The target is methylated-DNA--[protein]-cysteine S-methyltransferase from a Planctomycetota bacterium.

Target sequence: MSLNGLFRIDKSLAETSSISRHTVPQIKICRNDSILKYEINILKRYFKGEYVNFDFPIDISNGTQFQIMVWKKLMEIPYGECRSYKWVAEQIGNPNASRAVGMANNKNPLPPVVPCHRVVGTNGELVGYASGLHMKEKLLQMEYNTVKRRI

Starting minibinder sequence: SDEQLMLVIIIYNFVKTVPLEEFAPNAKVVVEELSEYSSESLLAAIEFVNAAREKEIKNSDDLSEKEKEEELKILQKQYDILVKALEDHN

All structures and binding changes here come from computer predictions of each mutant's interface, not from measurements.

## Mutant 1

Does M6Y+E33W in the binder favour or disfavour binding to the target?

Result: It strongly disfavours predicted binding, so the starting design remains the incumbent, the best so far. On binder helix 1, M6 lies against target K44 and F47; on helix 2, E33 meets target K37, I40 and K44. The mutant cannot be placed reliably, perhaps because bulky rings fit poorly where flexible chains sat.

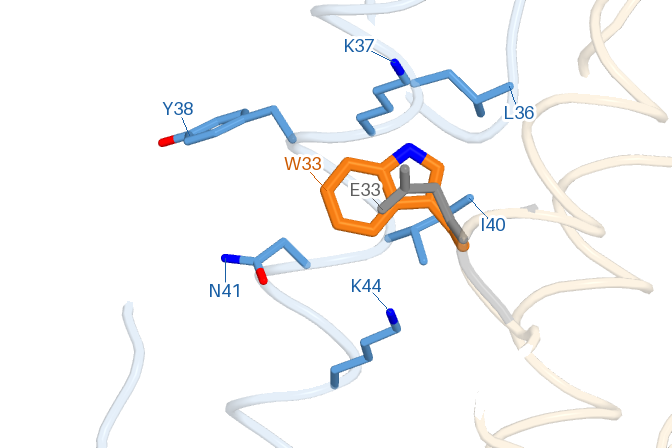
E33W overlaid on the incumbent's pose, with the old side chain gray, the new one orange and target residues, including K37, I40 and K44, blue. In every panel, a dashed line is a polar contact in that particular model; the text goes by what most predictions agree on, which may be fewer bonds.

## Mutant 2

How would you characterise the effect of F14L+E36D on binding?

Result: Unfavourable: predicted binding suffers. Binder position 14 only grazes the target with either side chain. Loop residue 36 loses its salt bridge to target K44, plausibly because aspartate is too short, and the binder shifts.

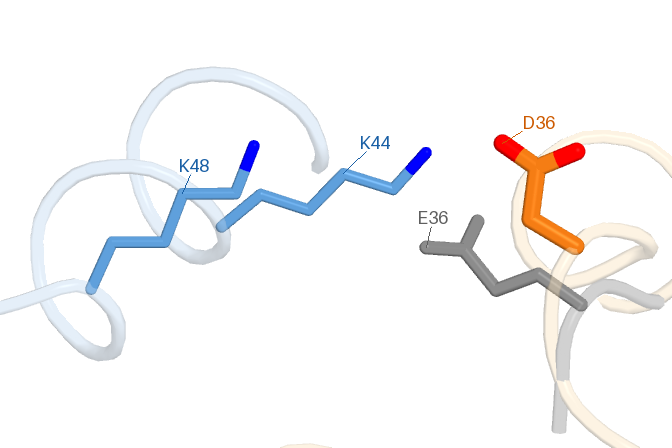
E36D with target K44 and K48.

## Mutant 3

Would you expect Y12R+N13H to help this binder engage the target?

Result: Yes, it is predicted to help greatly, and this mutant becomes the incumbent. Binder Y12 hardly reached the target, whereas R12 hydrogen-bonds to the backbone of target P109. Binder position 13 trades target L6 and the P111 backbone for a hydrogen bond to E39 and packing against L43 and F56, a mixed site that seems to suit histidine's polar ring. The pose shifts, and either mutation could drive the gain.

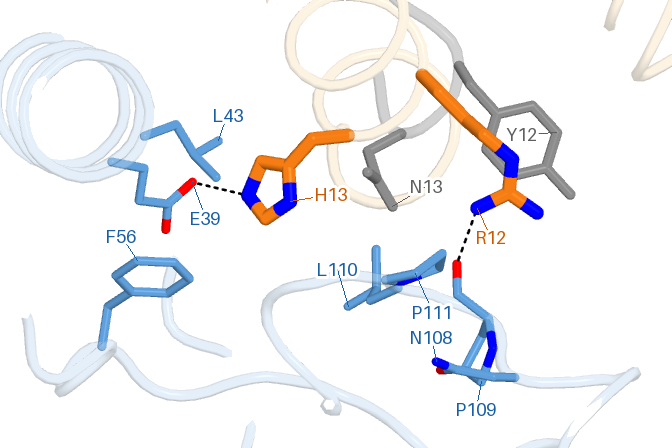
Y12R+N13H with target E39, L43, F56 and P109.

## Mutant 4

Does M6Q+K16I+T17Y leave the binder's affinity intact?

Result: No, predicted affinity drops sharply. In the incumbent, M6 rests on target K44 and F47, while K16 and T17 meet target loop residues P109 and L110. No dependable pose emerges, so blaming polarity at 6 or bulk at 17 is conjecture.

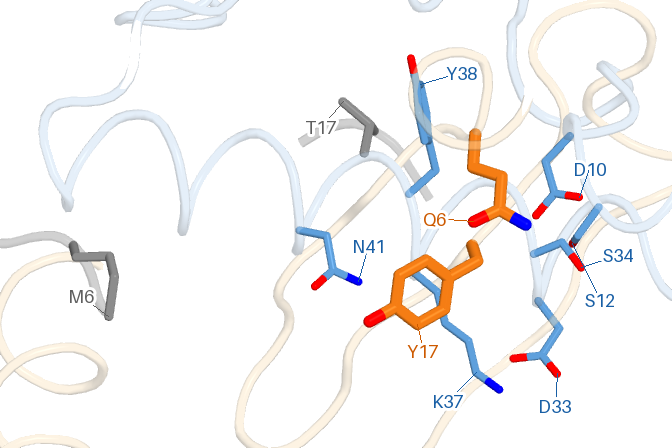
M6Q+T17Y overlaid on the incumbent's pose, with target D33, S34, K37 and Y38.

## Mutant 5

Weaker or stronger: the binder with N26Q+E33K?

Result: Much weaker, by prediction. Binder Q26 keeps target L36 and adds a hydrogen bond to the R31 backbone, while binder K33 retains the glutamate's contacts. The charge reversal may be costly beside target K37 and K44, and binder H13 also loses its hydrogen bond to target E39.

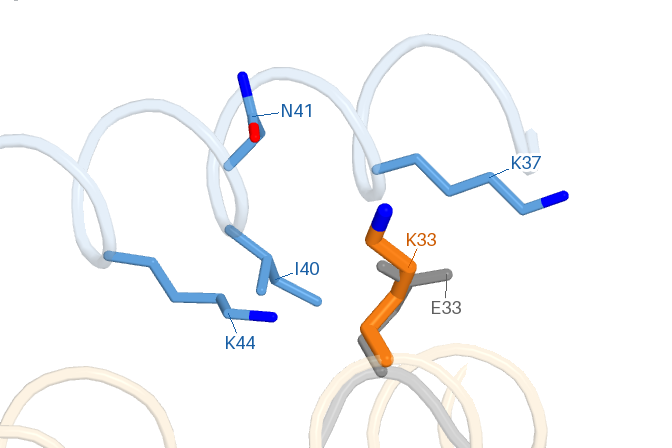
E33K with target K37, I40, N41 and K44.

## Mutant 6

Does I10E+N26P favour or disfavour binding?

Result: It heavily disfavours modelled binding, leaving no trustworthy pose. Binder I10 sat against target I40 and L43, and binder N26 against target L36. A charge on that hydrophobic patch could be costly, as could a proline in helix 2.

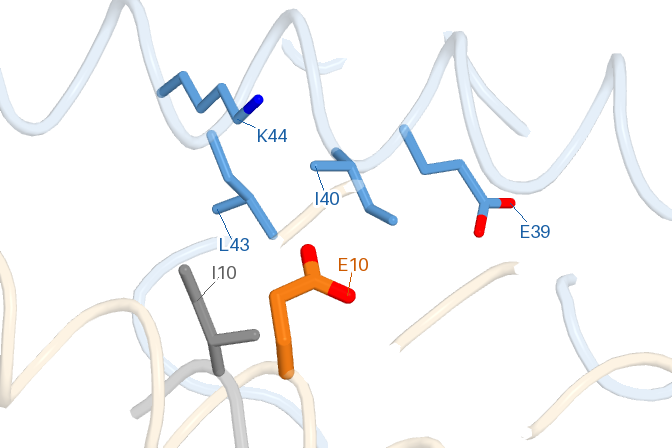
I10E with target E39, I40, L43 and K44.

## Mutant 7

What is the effect of V29D+E33A+E36H on binding?

Result: Very unfavourable: predicted binding suffers badly, and the binder's placement is uncertain. Binder V29 touched target D33, L36 and K37, so an aspartate there might repel D33. The other mutations remove both glutamates that engaged target K44.

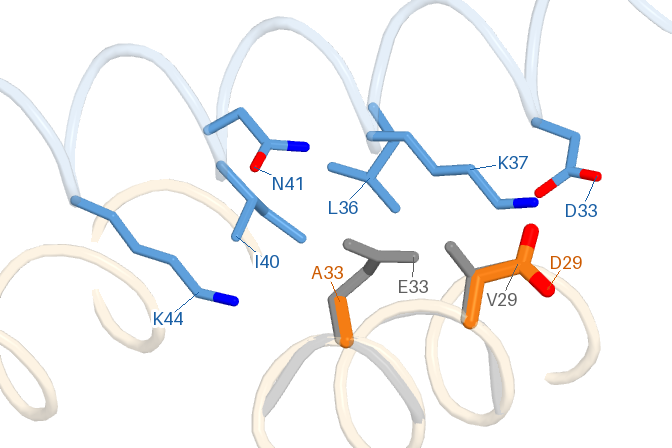
V29D+E33A overlaid on the incumbent's pose, with target D33, L36, K37 and K44.

## Mutant 8

Should N26L+S60D help the binder engage the target?

Result: Yes, it is expected to help, and both mutations carry forward. Binder L26 extends its packing from target L36 to N32 and D33. In a binder loop, D60 forms a salt bridge with target K107, where serine had no lasting contact. Either addition could account for the gain.

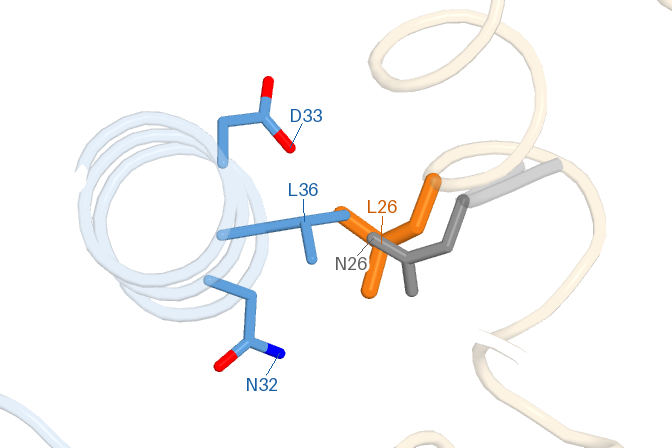
N26L with target N32, D33 and L36.

## Mutant 9

Does affinity stay intact with D2R+I10F?

Result: No, computed affinity falls steeply. Binder R2 gives up the salt bridge to target K138 and lies against F47 and M142 instead. Binder F10 adds target L36 to I40 and L43, but the pose moves, and binder H13, T17 and V30 each lose packing. The ring may be too large here.

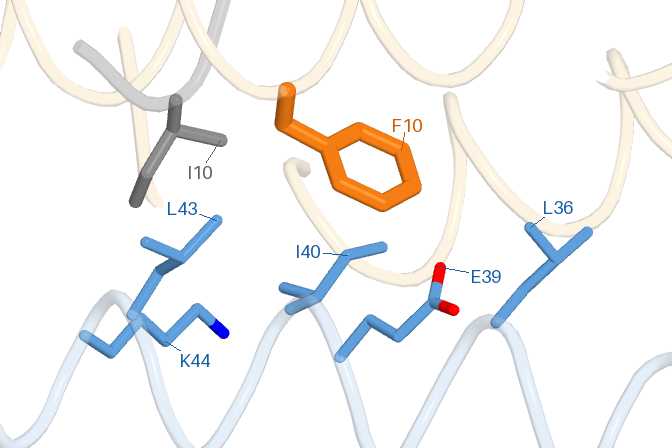
I10F with target L36, I40 and L43.

## Mutant 10

Weaker or stronger: the binder with E22N+Y37Q?

Result: Neither: predicted binding is about the same, and the incumbent stays. Binder position 22 has no stable target contact either way, and Y37 only brushed target K44, so there was probably little to lose.

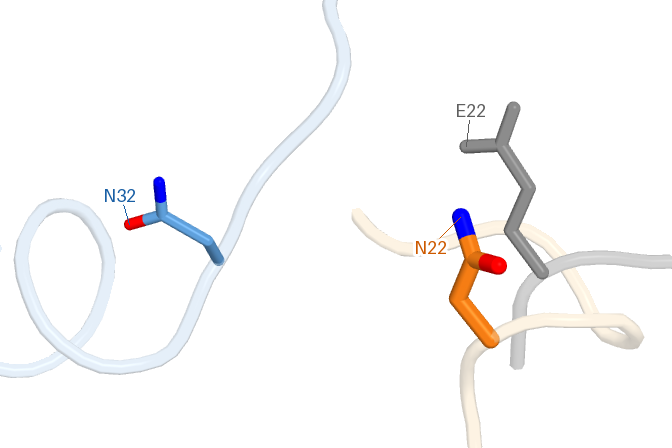
E22N with target N32.

## Mutant 11

Is binding favoured or disfavoured by I9Q+H13N+T17R?

Result: It is disfavoured in the prediction. All three new side chains stay in contact, and hydrogen bonds form to the target, including its P111 and D59 backbone. However, binder position 13 loses target E39, L43 and F56, the pose shifts, and binder R12 releases target P109. The new bonds apparently fail to compensate.

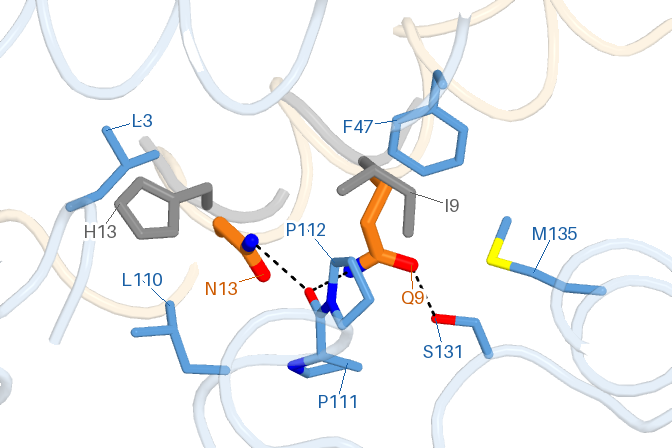
I9Q+H13N with target F47, L110, P111 and S131.

## Mutant 12

How would you characterise the effect of L34I+D60E?

Result: Neutral: predicted binding is essentially unaltered, and neither mutation is kept. Binder position 34 still only skims target I40 and K44. Binder E60 preserves the salt bridge to target K107, although binder D62 loses its own, suggesting that either acid serves at 60.

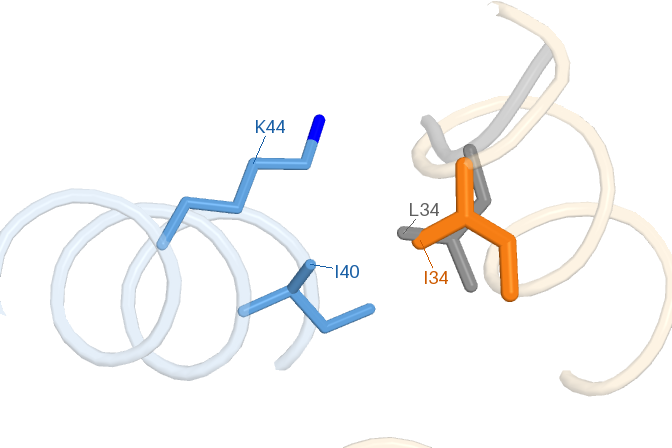
L34I with target I40 and K44.

## Mutant 13

Would you expect L5M+I9F+L26K to help engagement?

Result: Yes, modelled binding improves, making this the incumbent. Binder M5 keeps leucine's contacts, while F9 reaches beyond target F47 and P112 to P111 and M135, plausibly filling that hydrophobic surface better. Binder K26 retains target N32 and L36 and forms a salt bridge with D33. No single mutation can be credited.

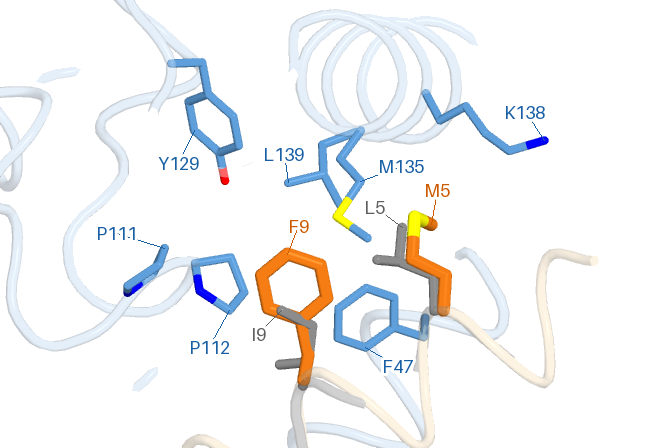
L5M+I9F with target F47, P111, P112 and M135.

## Mutant 14

Does M6F+K16W leave affinity intact?

Result: No, predicted affinity drops greatly. Binder F6 keeps target F47 but loses K44. Binder W16 keeps target P109 and adds L110 and a hydrogen bond to the D59 backbone. These contacts do not explain so large a loss.

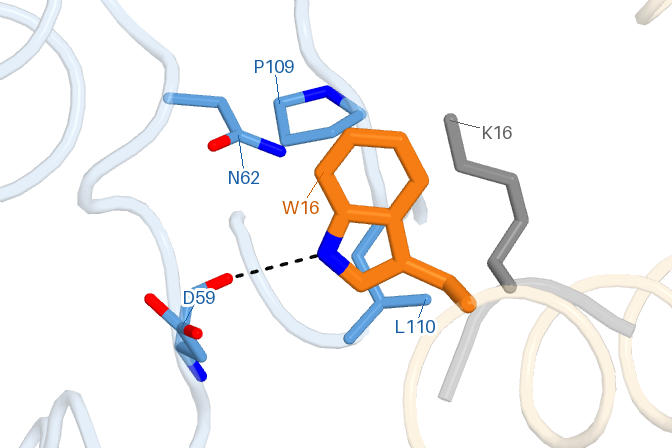
K16W with target D59, P109 and L110.

## Mutant 15

Weaker or stronger: the binder with F14M+F48S+D62E?

Result: Neither, by prediction, so the incumbent stands. Binder positions 14 and 48 let go of target L36 and M135, respectively. Binder position 62 swaps a salt bridge with target K107 for a hydrogen bond to Q67. The old contacts appear dispensable.

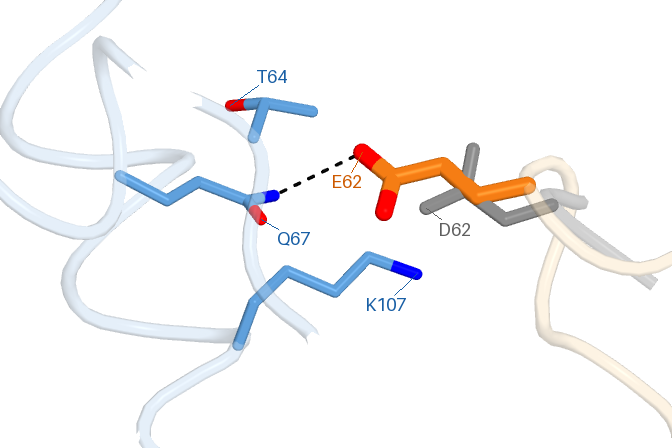
D62E with target T64, Q67 and K107.

## Mutant 16

Does M6F+V29E favour or disfavour binding?

Result: It strongly disfavours computed binding. Binder F6 adds target L43, but binder E29 loses target D33 and K37 and scarcely reaches L36. The pose shifts, costing binder R12 its hydrogen bond and H13 part of its packing. Crowding at 6 and repulsion from target D33 are both plausible.

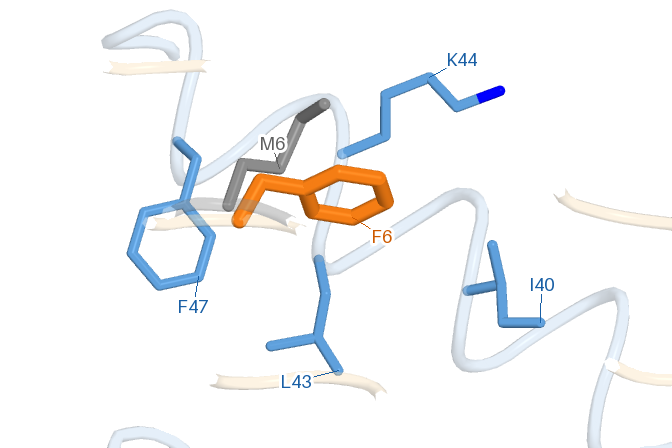
M6F with target I40, L43, K44 and F47.

## Mutant 17

What effect does I10V+H13L have on binding?

Result: Very unfavourable: predicted binding suffers greatly. Binder V10 still meets target I40 and L43. Binder L13 cannot hydrogen-bond to target E39 and also loses F56, while binder R12 and T17 lose contacts as the pose moves. Hydrophobicity alone seems insufficient at 13, though the smaller valine may contribute.

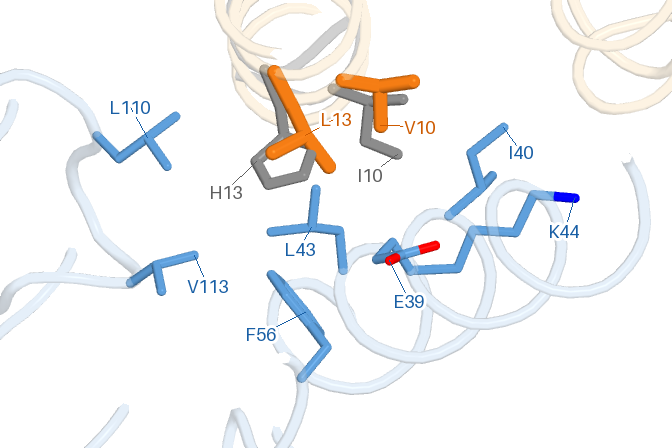
I10V+H13L with target E39, I40, L43 and F56.

## What the target wants

The best design overall is mutant 13, predicted to bind far better than the start. It carries L5M+I9F+Y12R+N13H+N26K+S60D.

Final sequence: SDEQMMLVFIIRHFVKTVPLEEFAPKAKVVVEELSEYSSESLLAAIEFVNAAREKEIKNDDDLSEKEKEEELKILQKQYDILVKALEDHN

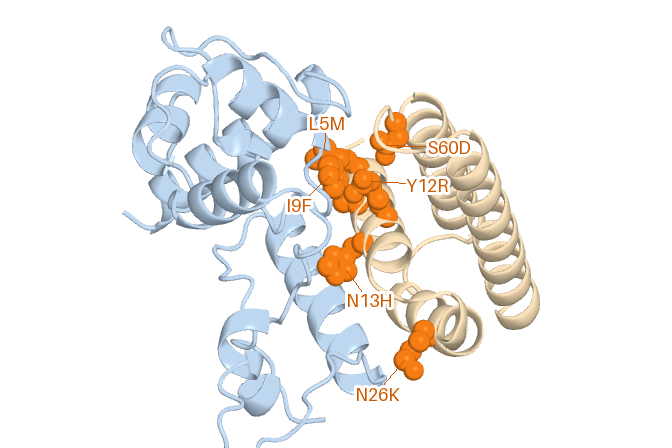
The final complex, with the target pale blue, the binder pale orange and side chains that differ from the start as orange spheres.

Because mutations always came in groups, preferences at single positions are inferences. The predictions favour a hydrophobic face on binder helix 1, with M5, M6, F9 and I10 covering target I40, L43, F47, P112 and M135. Beside it, they favour binder H13, which both packs and hydrogen-bonds to target E39, and binder R12, which reaches the target's P109 backbone.

On helix 2, they favour compact V29 and V30 against target L36. Around this core, they favour complementary charges: binder D2 with target K138, binder K26 with target D33, binder E33 and E36 near target K37 and K44, and an acid at binder 60 with target K107.

The predictions tolerate the changes tried at binder 22, 34, 37, 48 and 62. They disfavour designs that replace M6, I10 or H13, put an acid at 29, or give up the glutamates at 33 and 36, even when new contacts appear elsewhere.